User: A lone proline, in a loop between charged residues, marks this site on a GCN5-related N-acetyltransferase domain protein from Planctomycetia. What does a nanobody need to fit around it?

Target: MQPSITIRMSTAEDAKAVATVFRVAFAPLRAIYRPSEHTAARQPLGQQEGTRLVAELDQQVVATVQFDSHEDYLHVIGLAVHPQHQQKGIARRLLDWIDSQALSAGRTAIVLRTIEQTGNVPVFERLGFRSIDEGVSDRFESGIYPELYEVKMRRTISSPIGKVPRELP

Starting nanobody: QVQLQESGGGLVQPGGSLRLSCAASGSVEGIWKMGWYRQAPGKQRELVAAIDFEGDTKYADSVKGRFTISRDNAKNTVYLQMNSLKPEDTAVYYCTAYDEVRMRFYWGQGTQVTVSS

Predicted structure:
């Protein structure tokens, strides 16, 4: 029997729980990468935050992800799963929820970026993503690697054929 | 949103000391890193010092041994103790904060530090 996971839009009341999940999930990665200070001034002002989802298990927020809309895809940002709740399919459930939003909005893919040196490229490959571009990062720096590579990854949303039909008038 | 308020700037003689403070307010739950940049007239903005939530620090080479950054996580406040000040330290000093949840840097309005006889 699969655990009962509830996925929902975040609210302002989730802010502390979301920050906690990020902090604990990203703690092991901080030795590998951290934001670059020299590009901080180039960050656009006034950008809207995307939509944020949370995953609850036993009424506790255990994972979060943000996405925003682009012309042909949804851009997935900041997927984090609490370490004590990893390998329970929570990331897959969040991404599948985002797939359904993209499909409903007429988008053909979801896209994310990851840092090669974290070892997360194979993780996202198992989640159906494929690498489509890579380059040296100017947004992040490392205390242990001379260069970091950002990998752009894409998951194509399957045709509705063979999936649960959308309800249409 | 996060608002940053600097204080503690002013006029000081060479060899003197100042302590800058910066308090963050608003939606501060995601702030992981805080720091200080400075900009002298006609020059580019440069990093002075940064400190993360765990207390790990980074300093520009030009200030190592003279400046000390510290942080009070409970108050969401960062401090910069500036000792042995030189005329070359004259600049507007800007507080920064990085919100890891929003993946965004926030900036204060700056405080003037002038080192002059």
């Amino acid at each position: 029997m699969q655990p009962s996971i509830t996925i929902r839009m975040s609210t302002a009341e989730d802010a502390k729980a979301v920050a906690t999940v990020f902090r604990v999930a990203f703690a092991p990665l901080r030795a590998i990468y951290r934001p670059s200070e020299h590009t901080a001034a180039r960050q656009p002002l006034g950008q809207q935050e995307g939509t944020r989802l949370v995953a609850e298990l036993d009424q506790q927020v255990v994972a979060t992800v943000q996405f925003d809309s682009h012309e042909d895809y949804l851009h997935v940002i900041g997927l984090a799963v609490h370490p004590q709740h990893q390998q329970k399919g929570i990331a897959r459930r969040l991404l599948d929820w985002i797939d359904s939003q993209a499909l409903s909005a007429g988008r053909t893919a979801i896209v994310l970026r990851t840092i090669e040196q974290t070892g997360n490229v194979p993780v996202f490959e198992r989640l159906g993503f494929r690498s489509i571009d890579e380059g040296v990062s100017d947004r992040f720096e490392s205390g242990i690697y001379p260069e970091l590579y950002e990998v752009k990854m894409r998951r194509t949303i399957s045709s509705p054929i063979g999936k649960v039909p959308r309800e249409l008038p | 949103q996060v608002q940053l308020q600097e204080s503690g700037g002013g006029l000081v003689q060479p060899g003197g000391s100042l302590r800058l403070s910066c308090a963050a307010s608003g939606s501060v739950e995601g702030i992981w890193k805080m720091g200080w940049y400075r900009q002298a007239p006609g020059k580019q903005r440069e990093l002075v010092a940064a400190i993360d939530f765990e207390g790990d620090t980074k300093y520009a080479d030009s200030v190592k041994g003279r400046f000390t950054i510290s942080r009070d996580n409970a108050k969401n406040t960062v401090y910069l103790q500036m000792n042995s000040l030189k005329p070359e330290d004259t600049a507007v000093y800007y507080c920064t904060a990085y919100d890891e949840v929003r993946m965004r840097f926030y900036w204060g309005q700056g405080t003037q530090v002038t080192v002059s006889s």

Expert: The structures here are models, so every effect on binding is a prediction rather than a measurement. Numbering is sequential along each chain, not by an antibody scheme.

The proline is target P35, initially contacted by the binder's W32 in CDR1 and Y98 and F105 in CDR3. Nearby, the target presents positive R30 and R34 and negative E37.

User: What does R104L/F105H do in the binder's CDR3?

Expert: It scores above the start, and both mutations carry forward. R104 hydrogen-bonds to the backbone of target Q47, whereas leucine lies along target Q47, Q48 and E49. Histidine gives up phenylalanine's contact with target P35 but rests against target A40 and Q43, keeping the backbone hydrogen bond to the latter. Either mutation could be responsible.

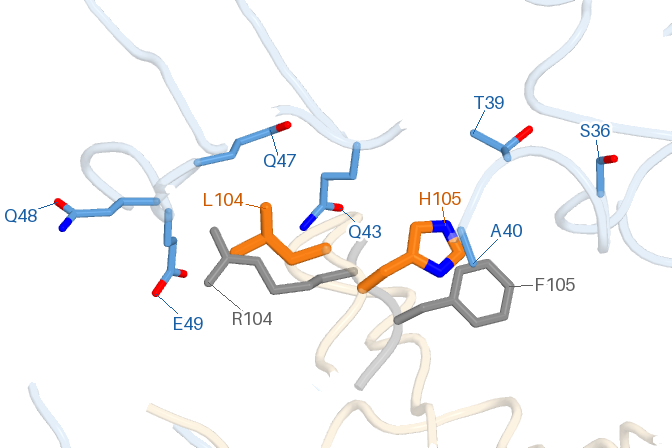
R104L/F105H near target A40, Q43 and Q47 to E49, with old side chains gray, new ones orange and target residues blue. Each close-up shows one of several predicted models, with close polar atoms joined by dashes; a bond that most other predictions lack is treated as absent in the text.

User: And E100G/L104D, in the same loop?

Expert: This scores far below the best design so far, with no reliable placement on the target. Glycine removes the side chain that pairs with target R30 and touches target F22, while aspartate puts a charge where leucine packs. Both may contribute.

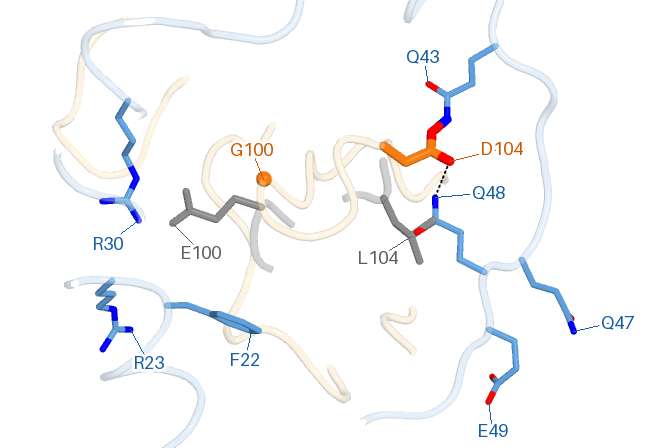
E100G/L104D with target F22, R30 and Q47 to E49.

User: What about V101T/R102K/L104I, also in CDR3?

Expert: It comes out about level and is not kept. Threonine retains the contact with target F22 and the backbone hydrogen bond to target R52, lysine preserves the salt bridge to target E49, and isoleucine covers the same residues as leucine. Similar shapes and charges appear tolerated together.

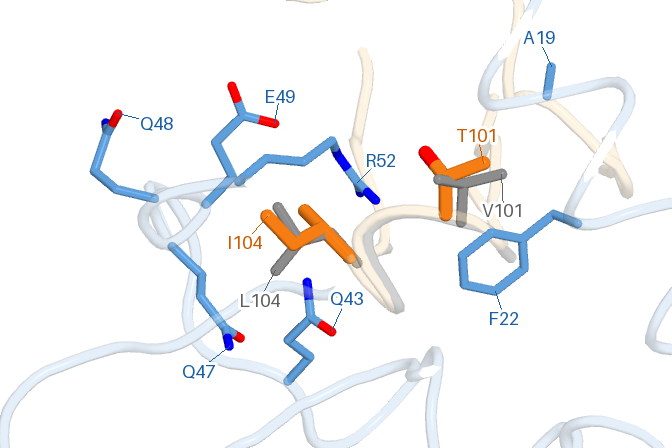
V101T and L104I beside target F22, Q47, Q48 and R52.

User: How does Y98M fare?

Expert: It scores far below the best design so far. Tyrosine rests on target P35, and the methionine mutant has no dependable pose. Aromatic rings stack well against proline, which a flexible chain probably cannot imitate here.

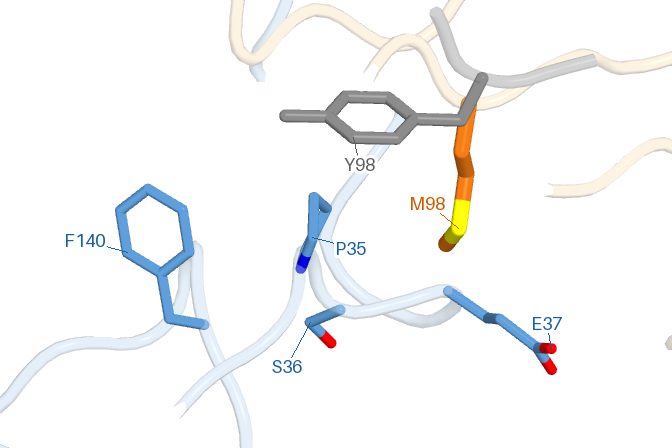
Y98M near target P35, S36 and E37.

User: What happens with L104D alone?

Expert: The mutant scores below the best design so far. Leucine's packing along target Q47 to E49 gives way to glancing contact with target L45 and Q47, and binder H105 loses its backbone hydrogen bond to target Q43. A short acid seems poorly suited to covering this stretch near target E49. The drop is smaller than with E100G/L104D, suggesting that losing E100 has its own cost.

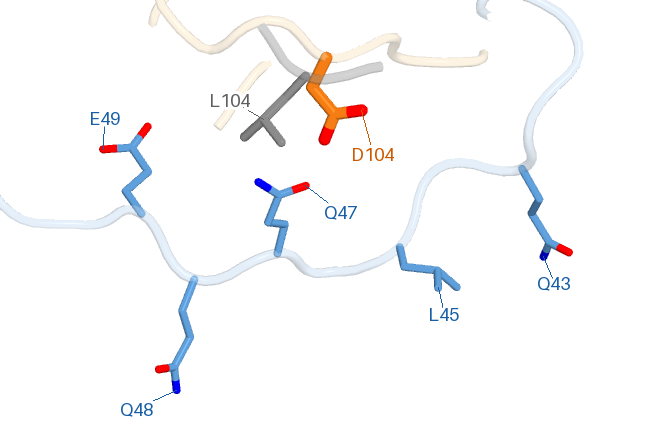
L104D with target L45 and Q47 to E49.

User: And Y98R/L104R?

Expert: That pair scores far below the best design so far and yields no trustworthy pose. It removes both the ring on target P35 and leucine's packing. Since the starting binder accommodates R104, suspicion falls mainly on Y98R.

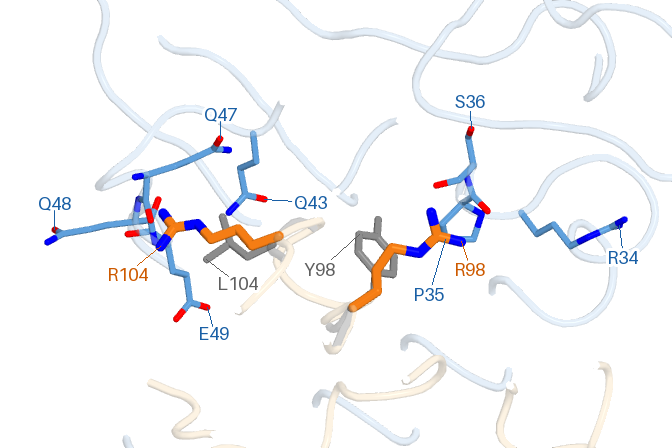
Y98R/L104R laid onto the earlier design's pose, near target P35 and Q47 to E49.

User: What does W32Y do in CDR1?

Expert: It scores above the best design so far and is kept. In that design tryptophan lies against target R30, while tyrosine reaches both R30 and P35. Binder K33 and K58 gain salt bridges to target E141 and E37 respectively, and binder V101 adds a backbone hydrogen bond to target Q66. The smaller ring may let the surrounding interface settle.

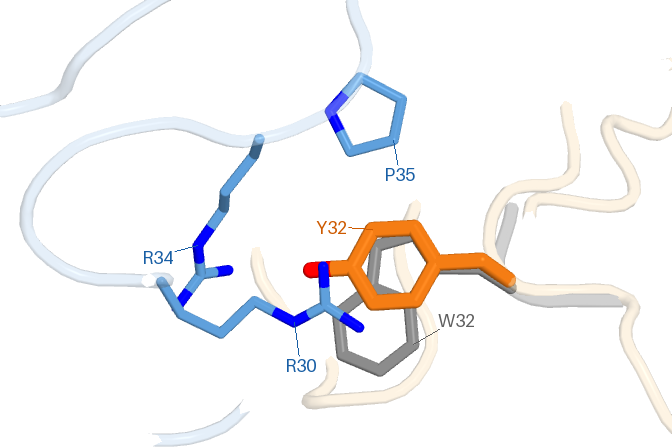
W32Y beside target R30, R34 and P35.

User: How about Y32R/Y98R/L104A, across CDR1 and CDR3?

Expert: It scores far below the best design so far, and its placement is uncertain. Both rings on target P35 disappear, as does leucine's reach toward target Q47 and Q48. Arginines near target R30 and R34 could also be repelled, but these effects cannot be separated.

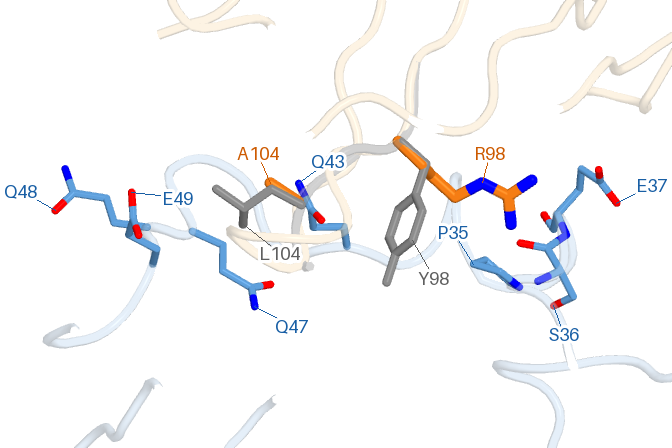
Y98R and L104A overlaid on the earlier pose, with target P35, Q47 and Q48.

User: What about M103K in CDR3?

Expert: This single mutation scores far below the best design so far. Methionine nestles against target I77, whereas lysine leaves no convincing pose. The likely cost is bringing a charge onto a hydrophobic surface.

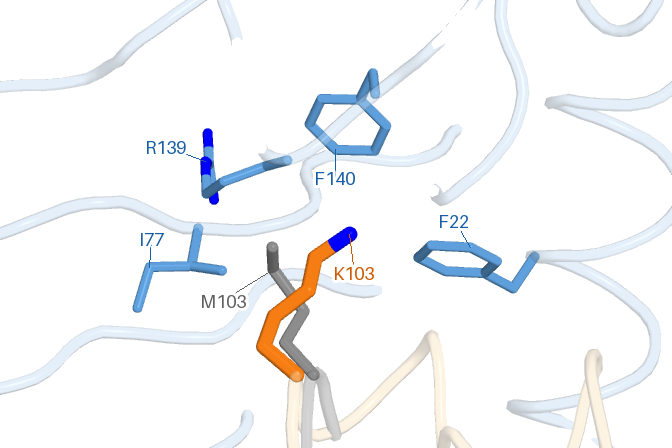
M103K placed on the earlier pose, near target F22, I77 and F140.

User: And F53Y/E54D/M103K, which adds changes in CDR2?

Expert: It too scores far below, again without a reliable pose. Beforehand, F53 grazes target R23 and E54 pairs with target R30 and R34. M103K alone suffices for such a fall, so this says little about the CDR2 mutations.

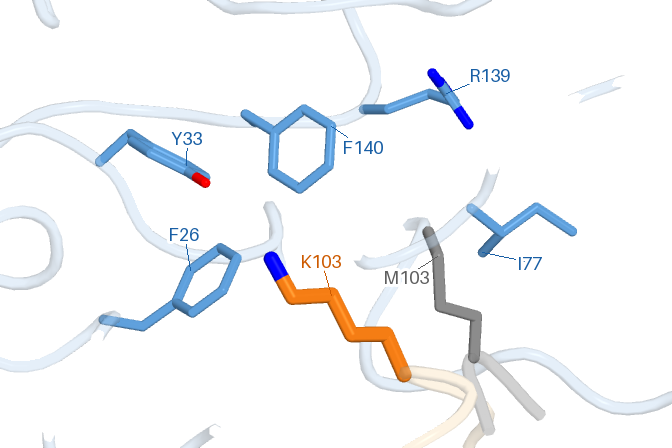
M103K among target F26, Y33, I77 and F140.

User: What does F53Y/E54D/D56Q do, all within CDR2?

Expert: It scores above the best design so far, and all three mutations carry forward. Y53 packs against target R23, which phenylalanine only brushes. D54 keeps the salt bridge to target R34 but not R30, and Q56 trades aspartate's salt bridge to target R34 for a hydrogen bond and packing. Binder Y32 also gains a hydrogen bond to that arginine. Closer fit may outweigh the lost charge pairs, though no single mutation can be credited.

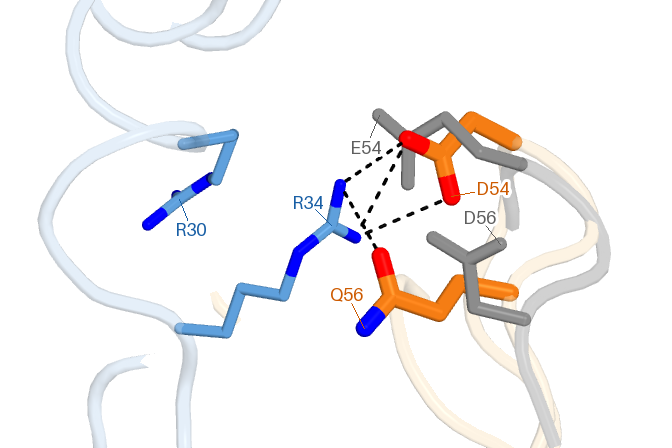
E54D and D56Q beside target R30 and R34.

User: How does G30D/Y32H fare in CDR1?

Expert: The pair scores far below the best design so far. Glycine hardly meets target A19, and aspartate adds a salt bridge to target R23. However, histidine keeps only target P35, losing R30 and R34, and binder E29 comes away from target A15 and K16. The new bridge apparently cannot repay those losses.

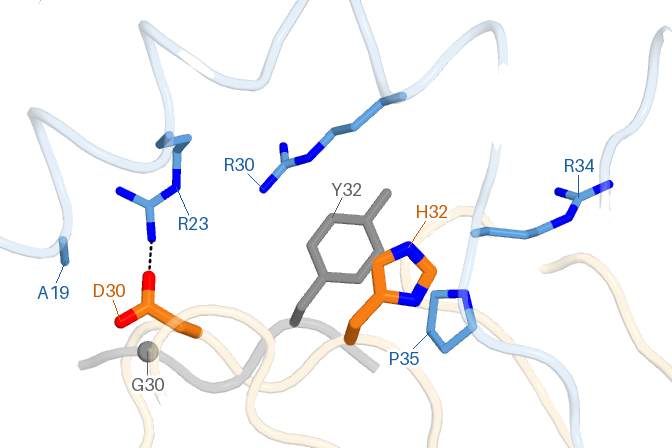
G30D/Y32H with target R23, R30, R34 and P35.

User: What if H105F restores the original CDR3 residue?

Expert: It scores below the best design so far. Phenylalanine keeps the contact with target A40 and the backbone hydrogen bond to target Q43, but loses histidine's hydrogen bond to target T39 and its packing on T39 and Q43. A ring with polar atoms seems the better match.

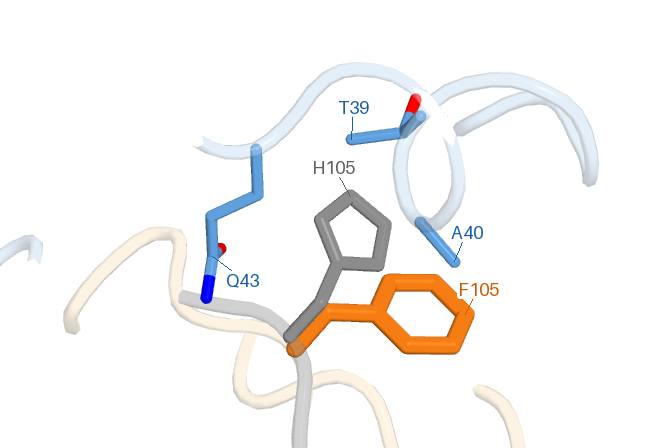
H105F near target T39, A40 and Q43.

User: And D52Q in CDR2?

Expert: That scores far below the best design so far. The salt bridge to target R34 becomes simple packing, and binder Y32 and K33 stop packing against target P35. The charge pair may hold this whole target loop in register.

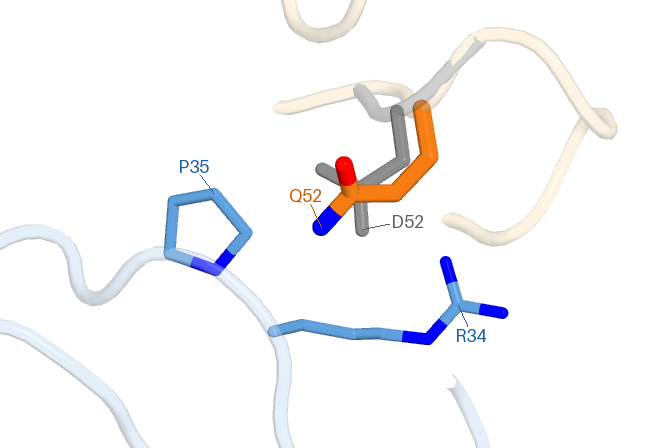
D52Q beside target R34 and P35.

User: What about nearby D54S?

Expert: It scores below the best design so far. Aspartate pairs with target R34, while serine makes no lasting contact, and binder Q56 also loses its packing on that arginine. Both glutamate and aspartate form this bridge, so charge is probably what serine lacks.

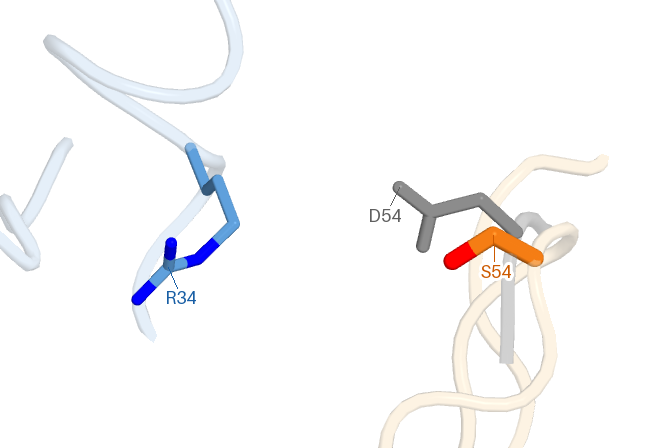
D54S with target R34.

User: What does A50Y/D52Y/Q56Y do to CDR2?

Expert: The mutant scores far below the best design so far. Y50 keeps alanine's contact with target E37, Y52 and Y56 lie against target R34, and new hydrogen bonds reach target E141 and the P35 backbone. Yet the salt bridges from binder D52 to target R34 and binder K33 to target E37 vanish, along with Q56's hydrogen bond. Added bulk seems a poor substitute.

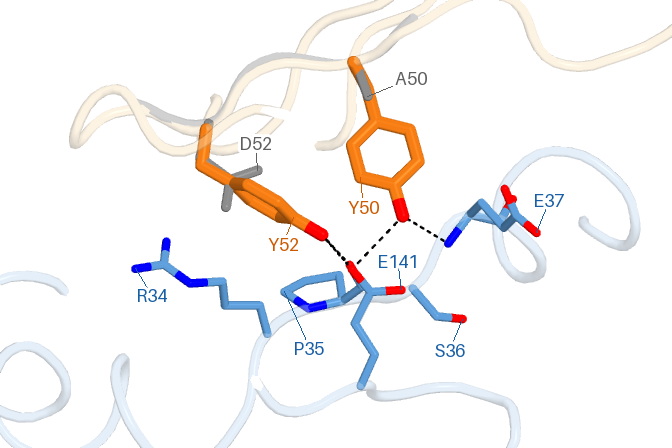
A50Y and D52Y near target R34, P35, E37 and E141.

User: And Q56A/E100T/V101T, across CDR2 and CDR3?

Expert: It scores far below the best design so far, with no credible pose. Alanine cannot make glutamine's hydrogen bond to target R34, and T100 lacks the charge that pairs with target R30. V101T, at the contact with target A19 and F22, is tolerated in an earlier combination, making the other two likelier causes.

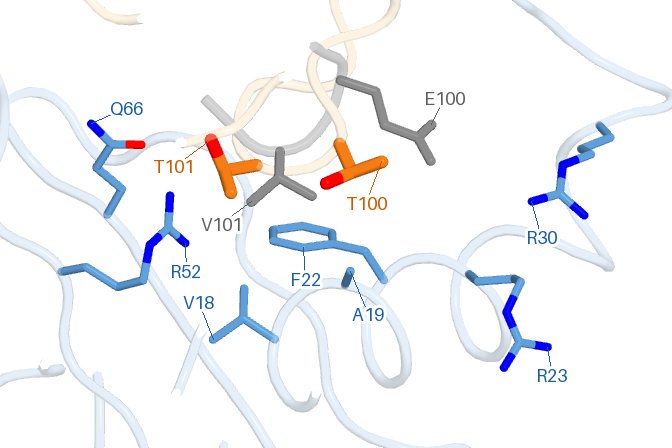
E100T and V101T with target A19, F22, R30 and R52.

User: Which design is best overall?

Expert: The one carrying W32Y/F53Y/E54D/D56Q/R104L/F105H, which scores far above the start and has a confidently predicted interface.

Final nanobody: QVQLQESGGGLVQPGGSLRLSCAASGSVEGIYKMGWYRQAPGKQRELVAAIDYDGQTKYADSVKGRFTISRDNAKNTVYLQMNSLKPEDTAVYYCTAYDEVRMLHYWGQGTQVTVSS

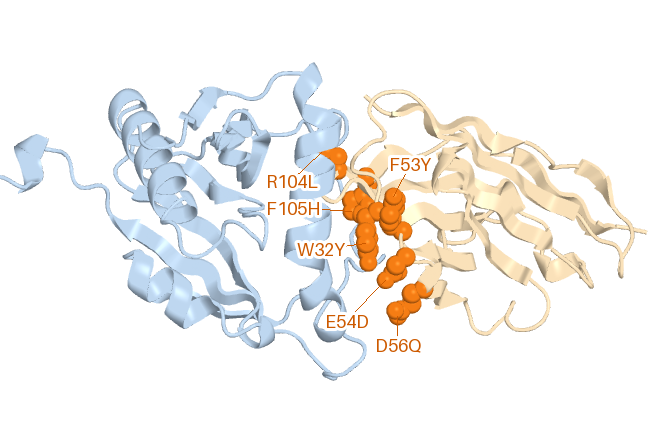
The final complex, with the target pale blue, the binder pale orange and side chains that differ from the start as orange spheres.

User: So what does this target want from a binder?

Expert: The predictions favor tyrosines at binder positions 32 and 98 around target P35, with matching charges alongside: acids at 52 and 54 for target R34, glutamate at 100 for target R30, and lysines at 33 and 58 for target E37, though those lysines are never varied. In CDR3, they favor methionine at 103 against target I77, a branched hydrophobic residue at 104 along target Q47 and Q48, and histidine at 105 beside target T39. Binder Y53 and Q56 are supported only together with D54.

They disfavor lysine at 103, aspartate at 104, removing the ring at 98, and trading the acids that face target R30 and R34 for neutral side chains, even ones that add contacts.